Target, a DUF192 domain-containing protein from Candidatus Pacearchaeota: MVVINHKGKKINIPAKKVSFFSTGLIFRTKNTKNLWFRNLPKGNFSLTSLFVFFPFLVLWLDEKNNVIDTRIAGPFKLSIKTKRIFSSIIEIPLNKRNIKIINFFVGKGNI

Starting binder, a nanobody (VHH): QVQLVESGGRLVQTGGSLRLSCAASGDVDSILAVGWFRQAPGKEREFVAAILWKSGGTYYADSVAGRFTISRDNAKNTVALQMNSLKPEDTAIYYCAAVVVSLDTFLKAYWGQGTQVTVSS

Here is the predicted structure of the unmutated complex.
């Protein structure tokens, strides 16, 4: 579990802590765990979904776990980026288990 | 940084075979995986095959499984795609792609320029 702050609310996200060198969602199924990439070098480097086979929600976090940007990323994208400086990332597969989290960040009309 | 150069694309007949090659250079020790994507005219780029750099585990799109084989030559830092039983539907530009991670790059993708494969009826 990781506690994050978004729009003045504290939210608990079930996520596996992974290191900077983790392969992430690459070659996993859509039913894999949510991932929290901790202790990233402070910056705004891009992500990739190049060998990821399902869409996922990206949450960019500052050092206080405030959500500073969000995006639905599709599979096979070279570059997924924010203009904001971030310190960690949560990757959340779009699946049935995560539906409440997805709806919270992207609204009711997004299926 | 990683540079990728594809080669081997050409015109072949239906049922023929072709071998594509992708030479990787630069920071090759940071590579996690290398693979092939293709883009046919009027279509989106689609996944073809990938190989994990260290373990050698392979992955294939359903449309090419059993016909295509991806392999790595560690001594030359090259990845090959052996394409057998080619069909007109395999006509596309084939792109080599790599995902790397290092302290400077965090899960970054690199893309080759592409090589044209044309399968005639």
């Amino acid at each position: 579990m990781v506690v994050i702050n978004h729009k003045g609310k504290k939210i608990n996200i079930p996520a596996k802590k992974v290191s900077f060198f983790s392969t992430g969602l690459i070659f996993r199924t859509k039913n894999t765990k949510n991932l929290w990439f901790r202790n990233l070098p402070k910056g705004n480097f891009s992500l990739t979904s190049l060998f990821v086979f399902f869409p996922f929600l990206v949450l960019w976090l500052d050092e206080k776990n405030n959500v500073i940007d969000t995006r639905i990323a599709g599979p096979f994208k070279l570059s997924i980026k924010t203009k904001r400086i971030f310190s960690s990332i949560i990757e959340i597969p779009l699946n049935k288990r995560n539906i409440k989290i997805i709806n919270f960040f992207v609204g009711k009309g997004n299926i | 940084q990683v540079q990728l150069v594809e080669s081997g694309g050409r015109l072949v007949q239906t049922g023929g075979s072709l071998r594509l090659s992708c030479a990787a250079s630069g920071d090759v020790d940071s590579i996690l995986a290398v693979g092939w994507f293709r883009q046919a005219p009027g279509k989106e780029r689609e996944f073809v095959a990938a190989i994990l750099w260290k373990s050698g585990g392979t992955y294939y799109a359903d449309s090419v499984a059993g016909r295509f084989t991806i392999s790595r030559d560690n001594a030359k830092n090259t990845v090959a795609l052996q394409m057998n039983s080619l069909k007109p539907e395999d006509t596309a530009i084939y792109y080599c792609a790599a995902v790397v991670v290092s302290l400077d790059t965090f899960l970054k993708a690199y893309w080759g320029q592409g090589t044209q494969v044309t399968v005639s009826s």

The site lay mostly in the target's loops and was strongly hydrophobic. It included Phe20, Phe21, Phe27, Phe51, Phe53 and Phe76, along with Leu47, Leu50 and Leu78, while strands contributed Phe37 and Ile89. The starting nanobody met it with all three CDRs and with its own framework residues Phe37, Phe47 and Trp111. Numbering is sequential along each chain and follows no antibody scheme.

All structures and binding effects described here were predicted by computer, not measured in the laboratory. Each variant was built on and compared with the template, meaning the best design up to that point.

Y59N ranked better than the starting design. In CDR2, Tyr59 had rested against the target's Phe27, whereas Asn59 reached both Phe27 and Phe53. The binder's Ala33 meanwhile lost its contact with Phe27. A compact amide may have fitted beside the two rings more easily than a bulky phenol did. This variant became the template.

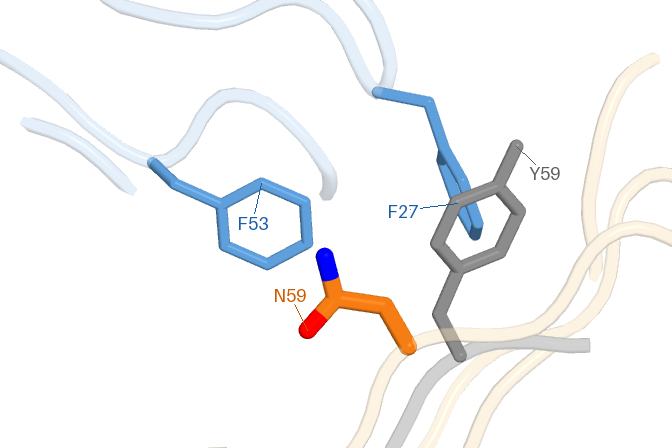
Y59N beside target Phe27 and Phe53, with the old side chain in gray, the new one in orange and the target's residues in blue. These views use one predicted model apiece and draw its polar contacts as dashes; the discussion ignores those that don't recur across predictions.

A98Y made no real difference to the ranking. Ala98 in CDR3 only grazed the target's Leu50 and Phe51, and Tyr98 grazed Leu50 alone. The added ring found nothing substantial to pack against, and the mutation was not kept.

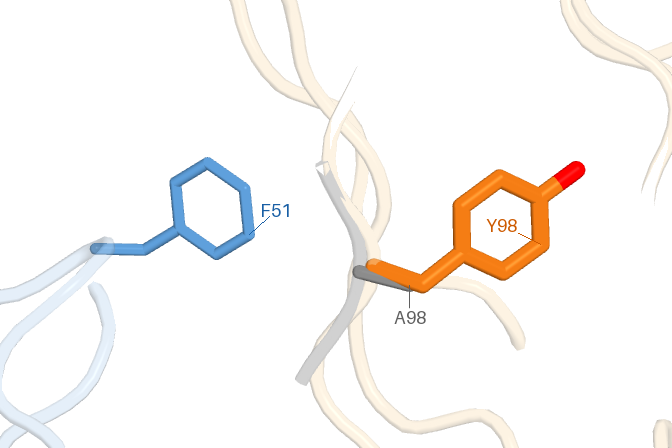
A98Y with target Phe51.

A33Q came out far behind in the prediction. Ala33 in CDR1 had set its methyl group against the target's Phe51, and with glutamine there the complex could not be modelled reliably. A longer, polar side chain probably had neither room nor a hydrogen-bond partner on this surface. Ala33 stayed.

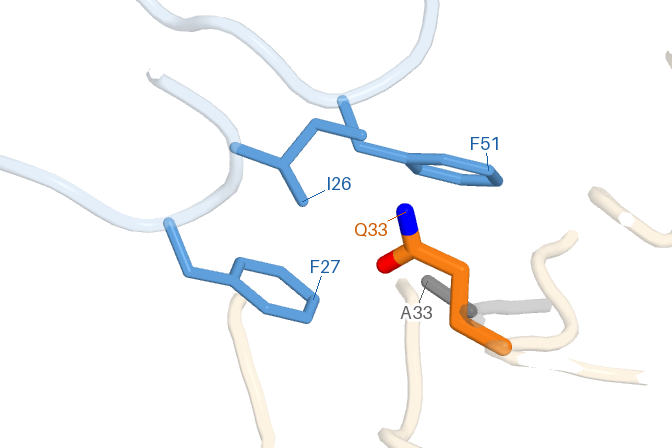
A33Q with target Ile26, Phe27 and Phe51.

V101A ranked level with the template. Val101 in CDR3 had packed against the target's Phe20 and Phe21, while the shorter alanine merely brushed Phe21. That packing seemed to contribute little in this background, and the template was left unchanged.

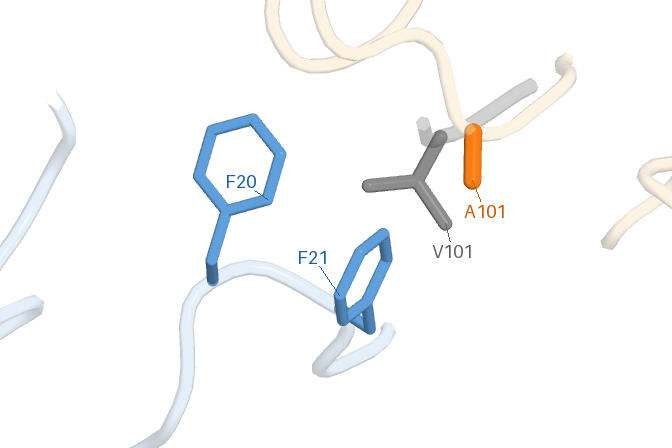
V101A near target Phe20 and Phe21.

A50L was predicted to impair binding severely. Ala50 in CDR2 lay against the target's Phe27 and Phe51, and the leucine variant yielded no trustworthy binding mode. Although leucine suits aromatic neighbours chemically, the space beside these rings may have been too shallow for it. The mutation was discarded.

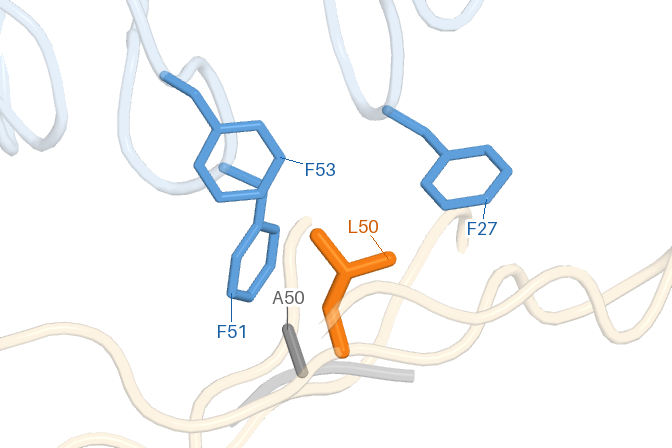
A50L with target Phe27, Phe51 and Phe53.

A109G outperformed the template in silico. Near the end of CDR3, Ala109 had pressed against the target's Thr48, Leu50 and Leu78, all of which glycine touched only lightly. Less packing does not by itself explain a gain. Removing the methyl group may have relieved crowding or let the backbone take a more suitable shape. Gly109 was carried forward.

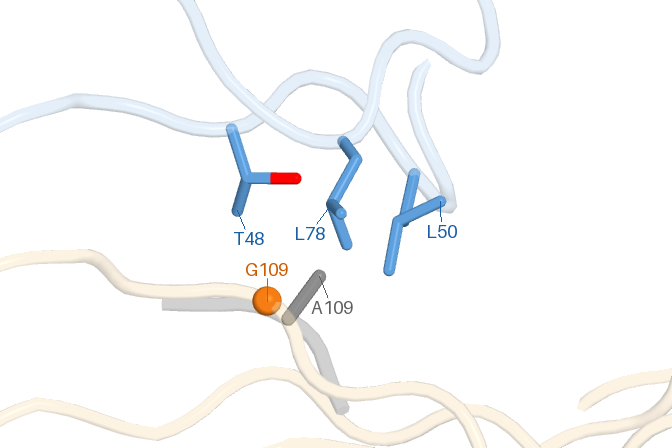
A109G beside target Thr48, Leu50 and Leu78.

A50V ranked far worse. The contacts of Ala50 with the target's Phe27 and Phe51 gave way to a complex that could not be placed with confidence. Valine is smaller than leucine but branches right next to the backbone, so even this modest enlargement apparently exceeded the available room. The template retained alanine.

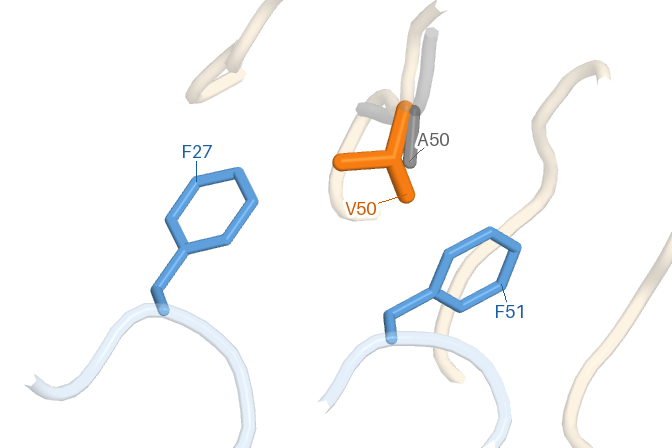
A50V with target Phe27 and Phe51.

L103F left the prediction essentially unchanged. In the template, Leu103 of CDR3 leaned on the target's Phe20, and phenylalanine extended that contact to Phe21. The ring was accommodated, but the wider aromatic contact brought no clear advantage and the variant was set aside.

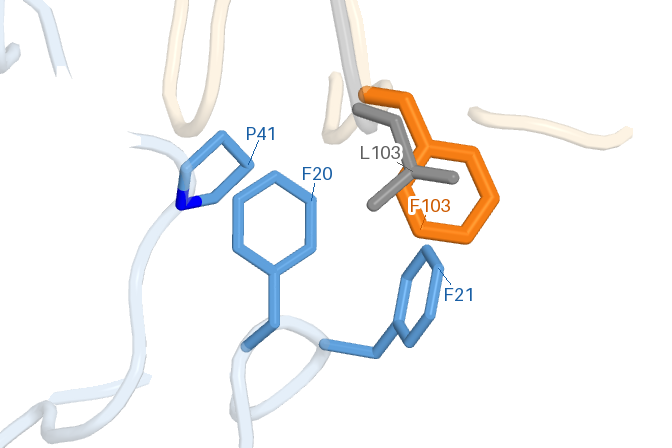
L103F near target Phe20, Phe21 and Pro41.

L107Q was predicted to improve binding. Leu107 in CDR3 had made a purely hydrophobic contact with the target's Phe37. Gln107 instead packed against the target's Leu47 and hydrogen-bonded through its side chain to the backbone of Thr48, while its own backbone bonded to both the backbone and the side chain of Ser46. Elsewhere, the binder's Ala97 gained contacts with target Leu50 and Phe51, and Gly109 formed a backbone hydrogen bond with target Leu78.

Even hydrophobic loops expose polar backbone groups, which glutamine can satisfy and leucine's side chain cannot. This probably helped to seat CDR3. The variant became the new template.

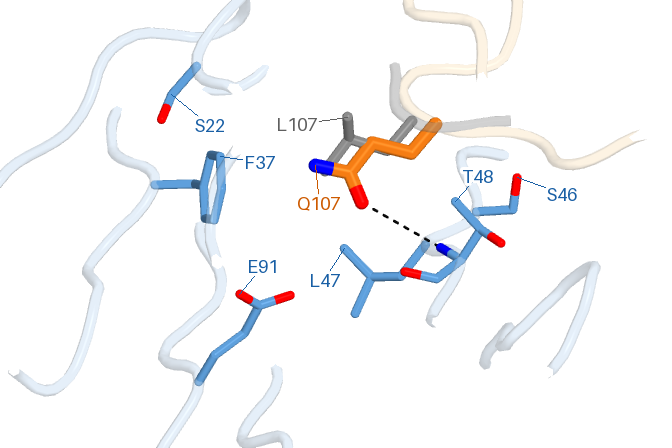
L107Q among target Ser22, Phe37, Ser46, Leu47 and Thr48.

V101A/L103F came out ahead in the prediction. Ala101 kept the contacts that valine had made with the target's Phe20 and Phe21, and Phe103 added Pro41 to leucine's contact with Phe20. The binder's Gln107 gained hydrogen bonds to the backbone of target Phe20 and Ser22. In exchange, Thr105 and Gln107 lost their main-chain pairing with target Ser46, and Ala97 drew away from target Leu50.

Each mutation had been neutral alone, on earlier templates that lacked Gln107. The gain may therefore have depended on the pair, on the glutamine or on both, perhaps through a shift of CDR3 toward the target's Phe20 loop. Both mutations were carried forward.

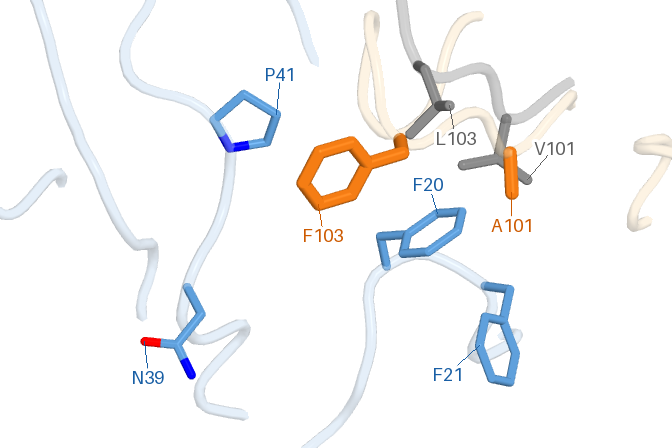
V101A/L103F with target Phe20, Phe21, Asn39 and Pro41.

F103Y/D104N ranked about the same as the template. Tyr103 lay against the target's Phe20 and Pro41, just as phenylalanine had. Asp104 had skimmed the target's Phe45, and Asn104 skimmed Phe45 and Pro41. Adding a hydroxyl and removing a charge thus changed little at this part of CDR3, and neither mutation was adopted.

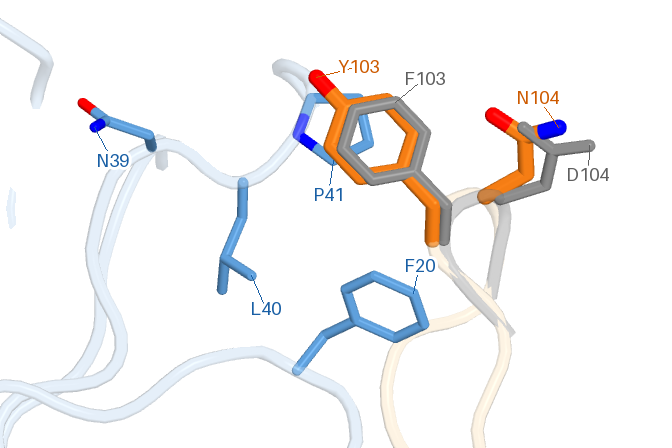
F103Y/D104N near target Phe20, Asn39, Leu40 and Pro41.

N59I was inferior by the score. Isoleucine packed against the target's Phe27 and Phe53, the same partners as asparagine, so the contacts did not explain the drop. Its branched shape or lack of polarity may have suited the position less well, despite the aromatic neighbours. Asn59 remained.

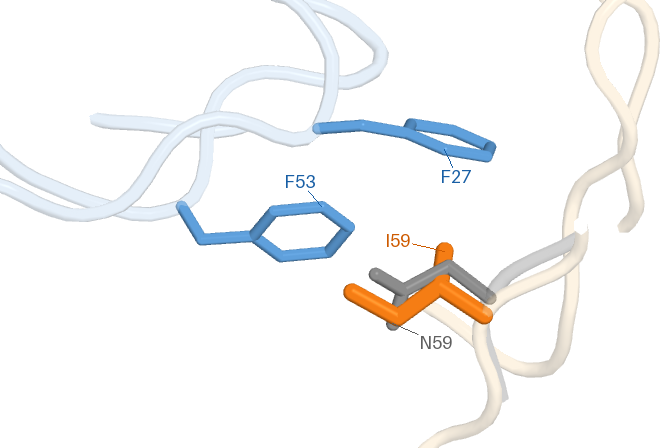
N59I beside target Phe27 and Phe53.

G57A/N59G fell far behind in the prediction. Position 57 in CDR2 had only marginal contact with the target's Phe27, whether it held glycine or alanine. Gly59 lost Phe53 and was left with a faint contact with Phe27. That lost packing was a plausible cause, but alanine could also have strained a loop that needed glycine at 57, and the two effects were not separated. The pair was dropped.

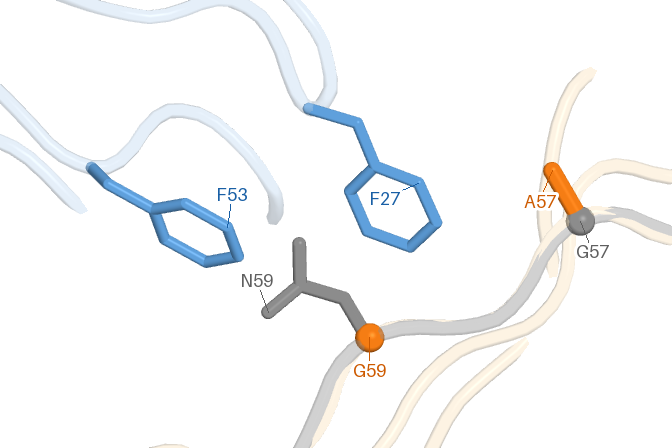
G57A/N59G with target Phe27 and Phe53.

L32V underperformed by a wide margin in silico. Valine still packed against the target's Thr23, as Leu32 of CDR1 had, and the losses appeared in CDR3. Ala101 came away from target Phe20 and Phe21, and Gln107 lost its hydrogen bond to the Phe20 backbone. The longer leucine may have helped hold CDR3 and this target loop in register. Leu32 was retained.

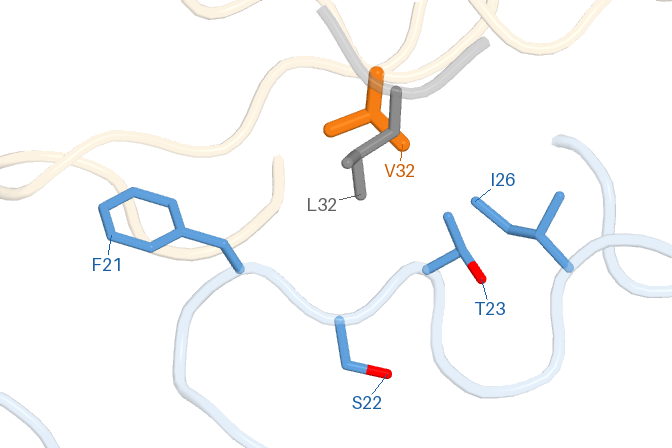
L32V near target Phe21, Ser22, Thr23 and Ile26.

N59Y/F103L, which restored two starting residues, ranked far worse. Tyr59 kept the target's Phe27 but lost Phe53, and Leu103 kept Phe20 but lost Pro41. Ala101 again parted from target Phe20 and Phe21, and the bond from Gln107 to the Phe20 backbone disappeared. The binder did gain contacts, from Phe47 to target Phe27, from Ala97 to target Leu50 and from the Thr105 backbone to that of target Ser46, but these evidently did not compensate. The result agreed with the earlier preference for Asn59, although the loss could not be divided between the two mutations. The template stood.

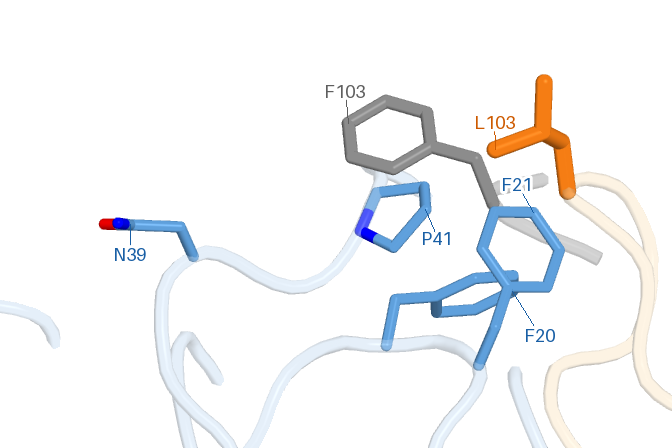
The F103L mutation with target Phe20, Phe21, Asn39 and Pro41.

F106G was predicted to impair binding. Phe106 in CDR3 had nestled among the target's Phe20, Phe37, Leu40, Leu47 and Ile89, whereas glycine only brushed Phe20, Phe45 and Ser46. The binder's Val99 also lost target Ile26. Thr105 gained hydrogen bonds with target Ser46 and Ala97 regained target Leu50, but these apparently could not replace a ring filling a hydrophobic pocket. Phe106 was kept.

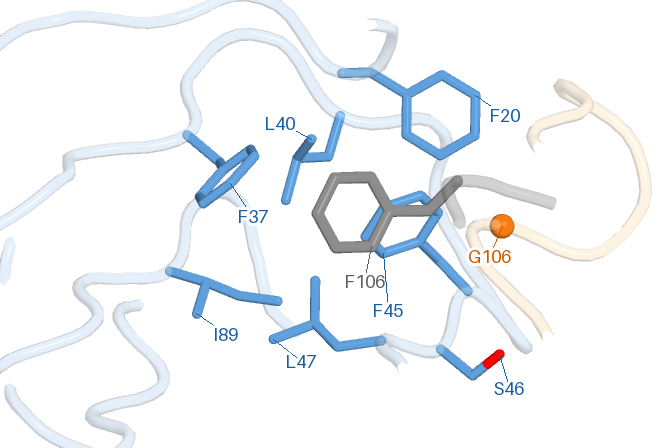
F106G among target Phe20, Phe37, Leu40, Leu47 and Ile89.

A50M was far inferior by the score. Unlike the leucine and valine variants, it gave an interpretable complex, in which methionine added the target's Phe53 to alanine's contacts with Phe27 and Phe51. The extra contact did not account for the drop. All three replacements were larger than alanine, which suggested that bulk here prevented the surrounding surfaces from fitting closely. Ala50 stayed.

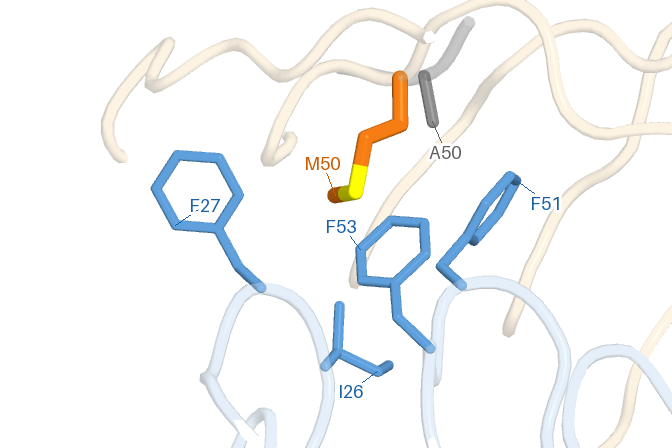
A50M with target Ile26, Phe27, Phe51 and Phe53.

The best design overall carried Y59N/V101A/L103F/L107Q/A109G. It ranked far better than the start, and its interface was predicted with confidence.

Final binder: QVQLVESGGRLVQTGGSLRLSCAASGDVDSILAVGWFRQAPGKEREFVAAILWKSGGTNYADSVAGRFTISRDNAKNTVALQMNSLKPEDTAIYYCAAVVASFDTFQKGYWGQGTQVTVSS

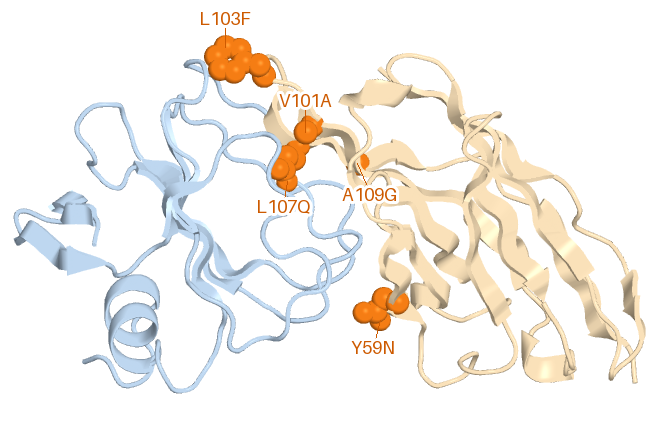
The whole final complex, with the target in pale blue, the binder in pale orange and the side chains that differ from the start as orange spheres.

For this target, the predictions favored a binder that covered the hydrophobic site while leaving room for its protruding rings. Binder Phe106 supplied a large aromatic side chain for the pocket formed by target Phe20, Phe37, Leu40, Leu47 and Ile89. The binder's Phe37, Phe47, Val99 and Trp111 together covered the patch around target Leu50, Phe51, Phe76 and Leu78, although none of them was varied. Opposite target Phe27 and Phe51, the predictions favored alanine at binder positions 33 and 50, with asparagine at 59 reaching Phe27 and Phe53.

In CDR3, the preferred arrangement had glycine at 109, glutamine at 107 to bond with the target's loop backbone, and alanine at 101 together with an aromatic ring at 103. Leucine at 32 in CDR1 appeared to support it. The changes to avoid, by these predictions, were added bulk at 33 or 50, tyrosine or isoleucine at 59, the G57A/N59G pair, shortening Leu32 and removing the ring at 106. Extra hydrophobic contact alone was no reliable guide to a better-ranked design.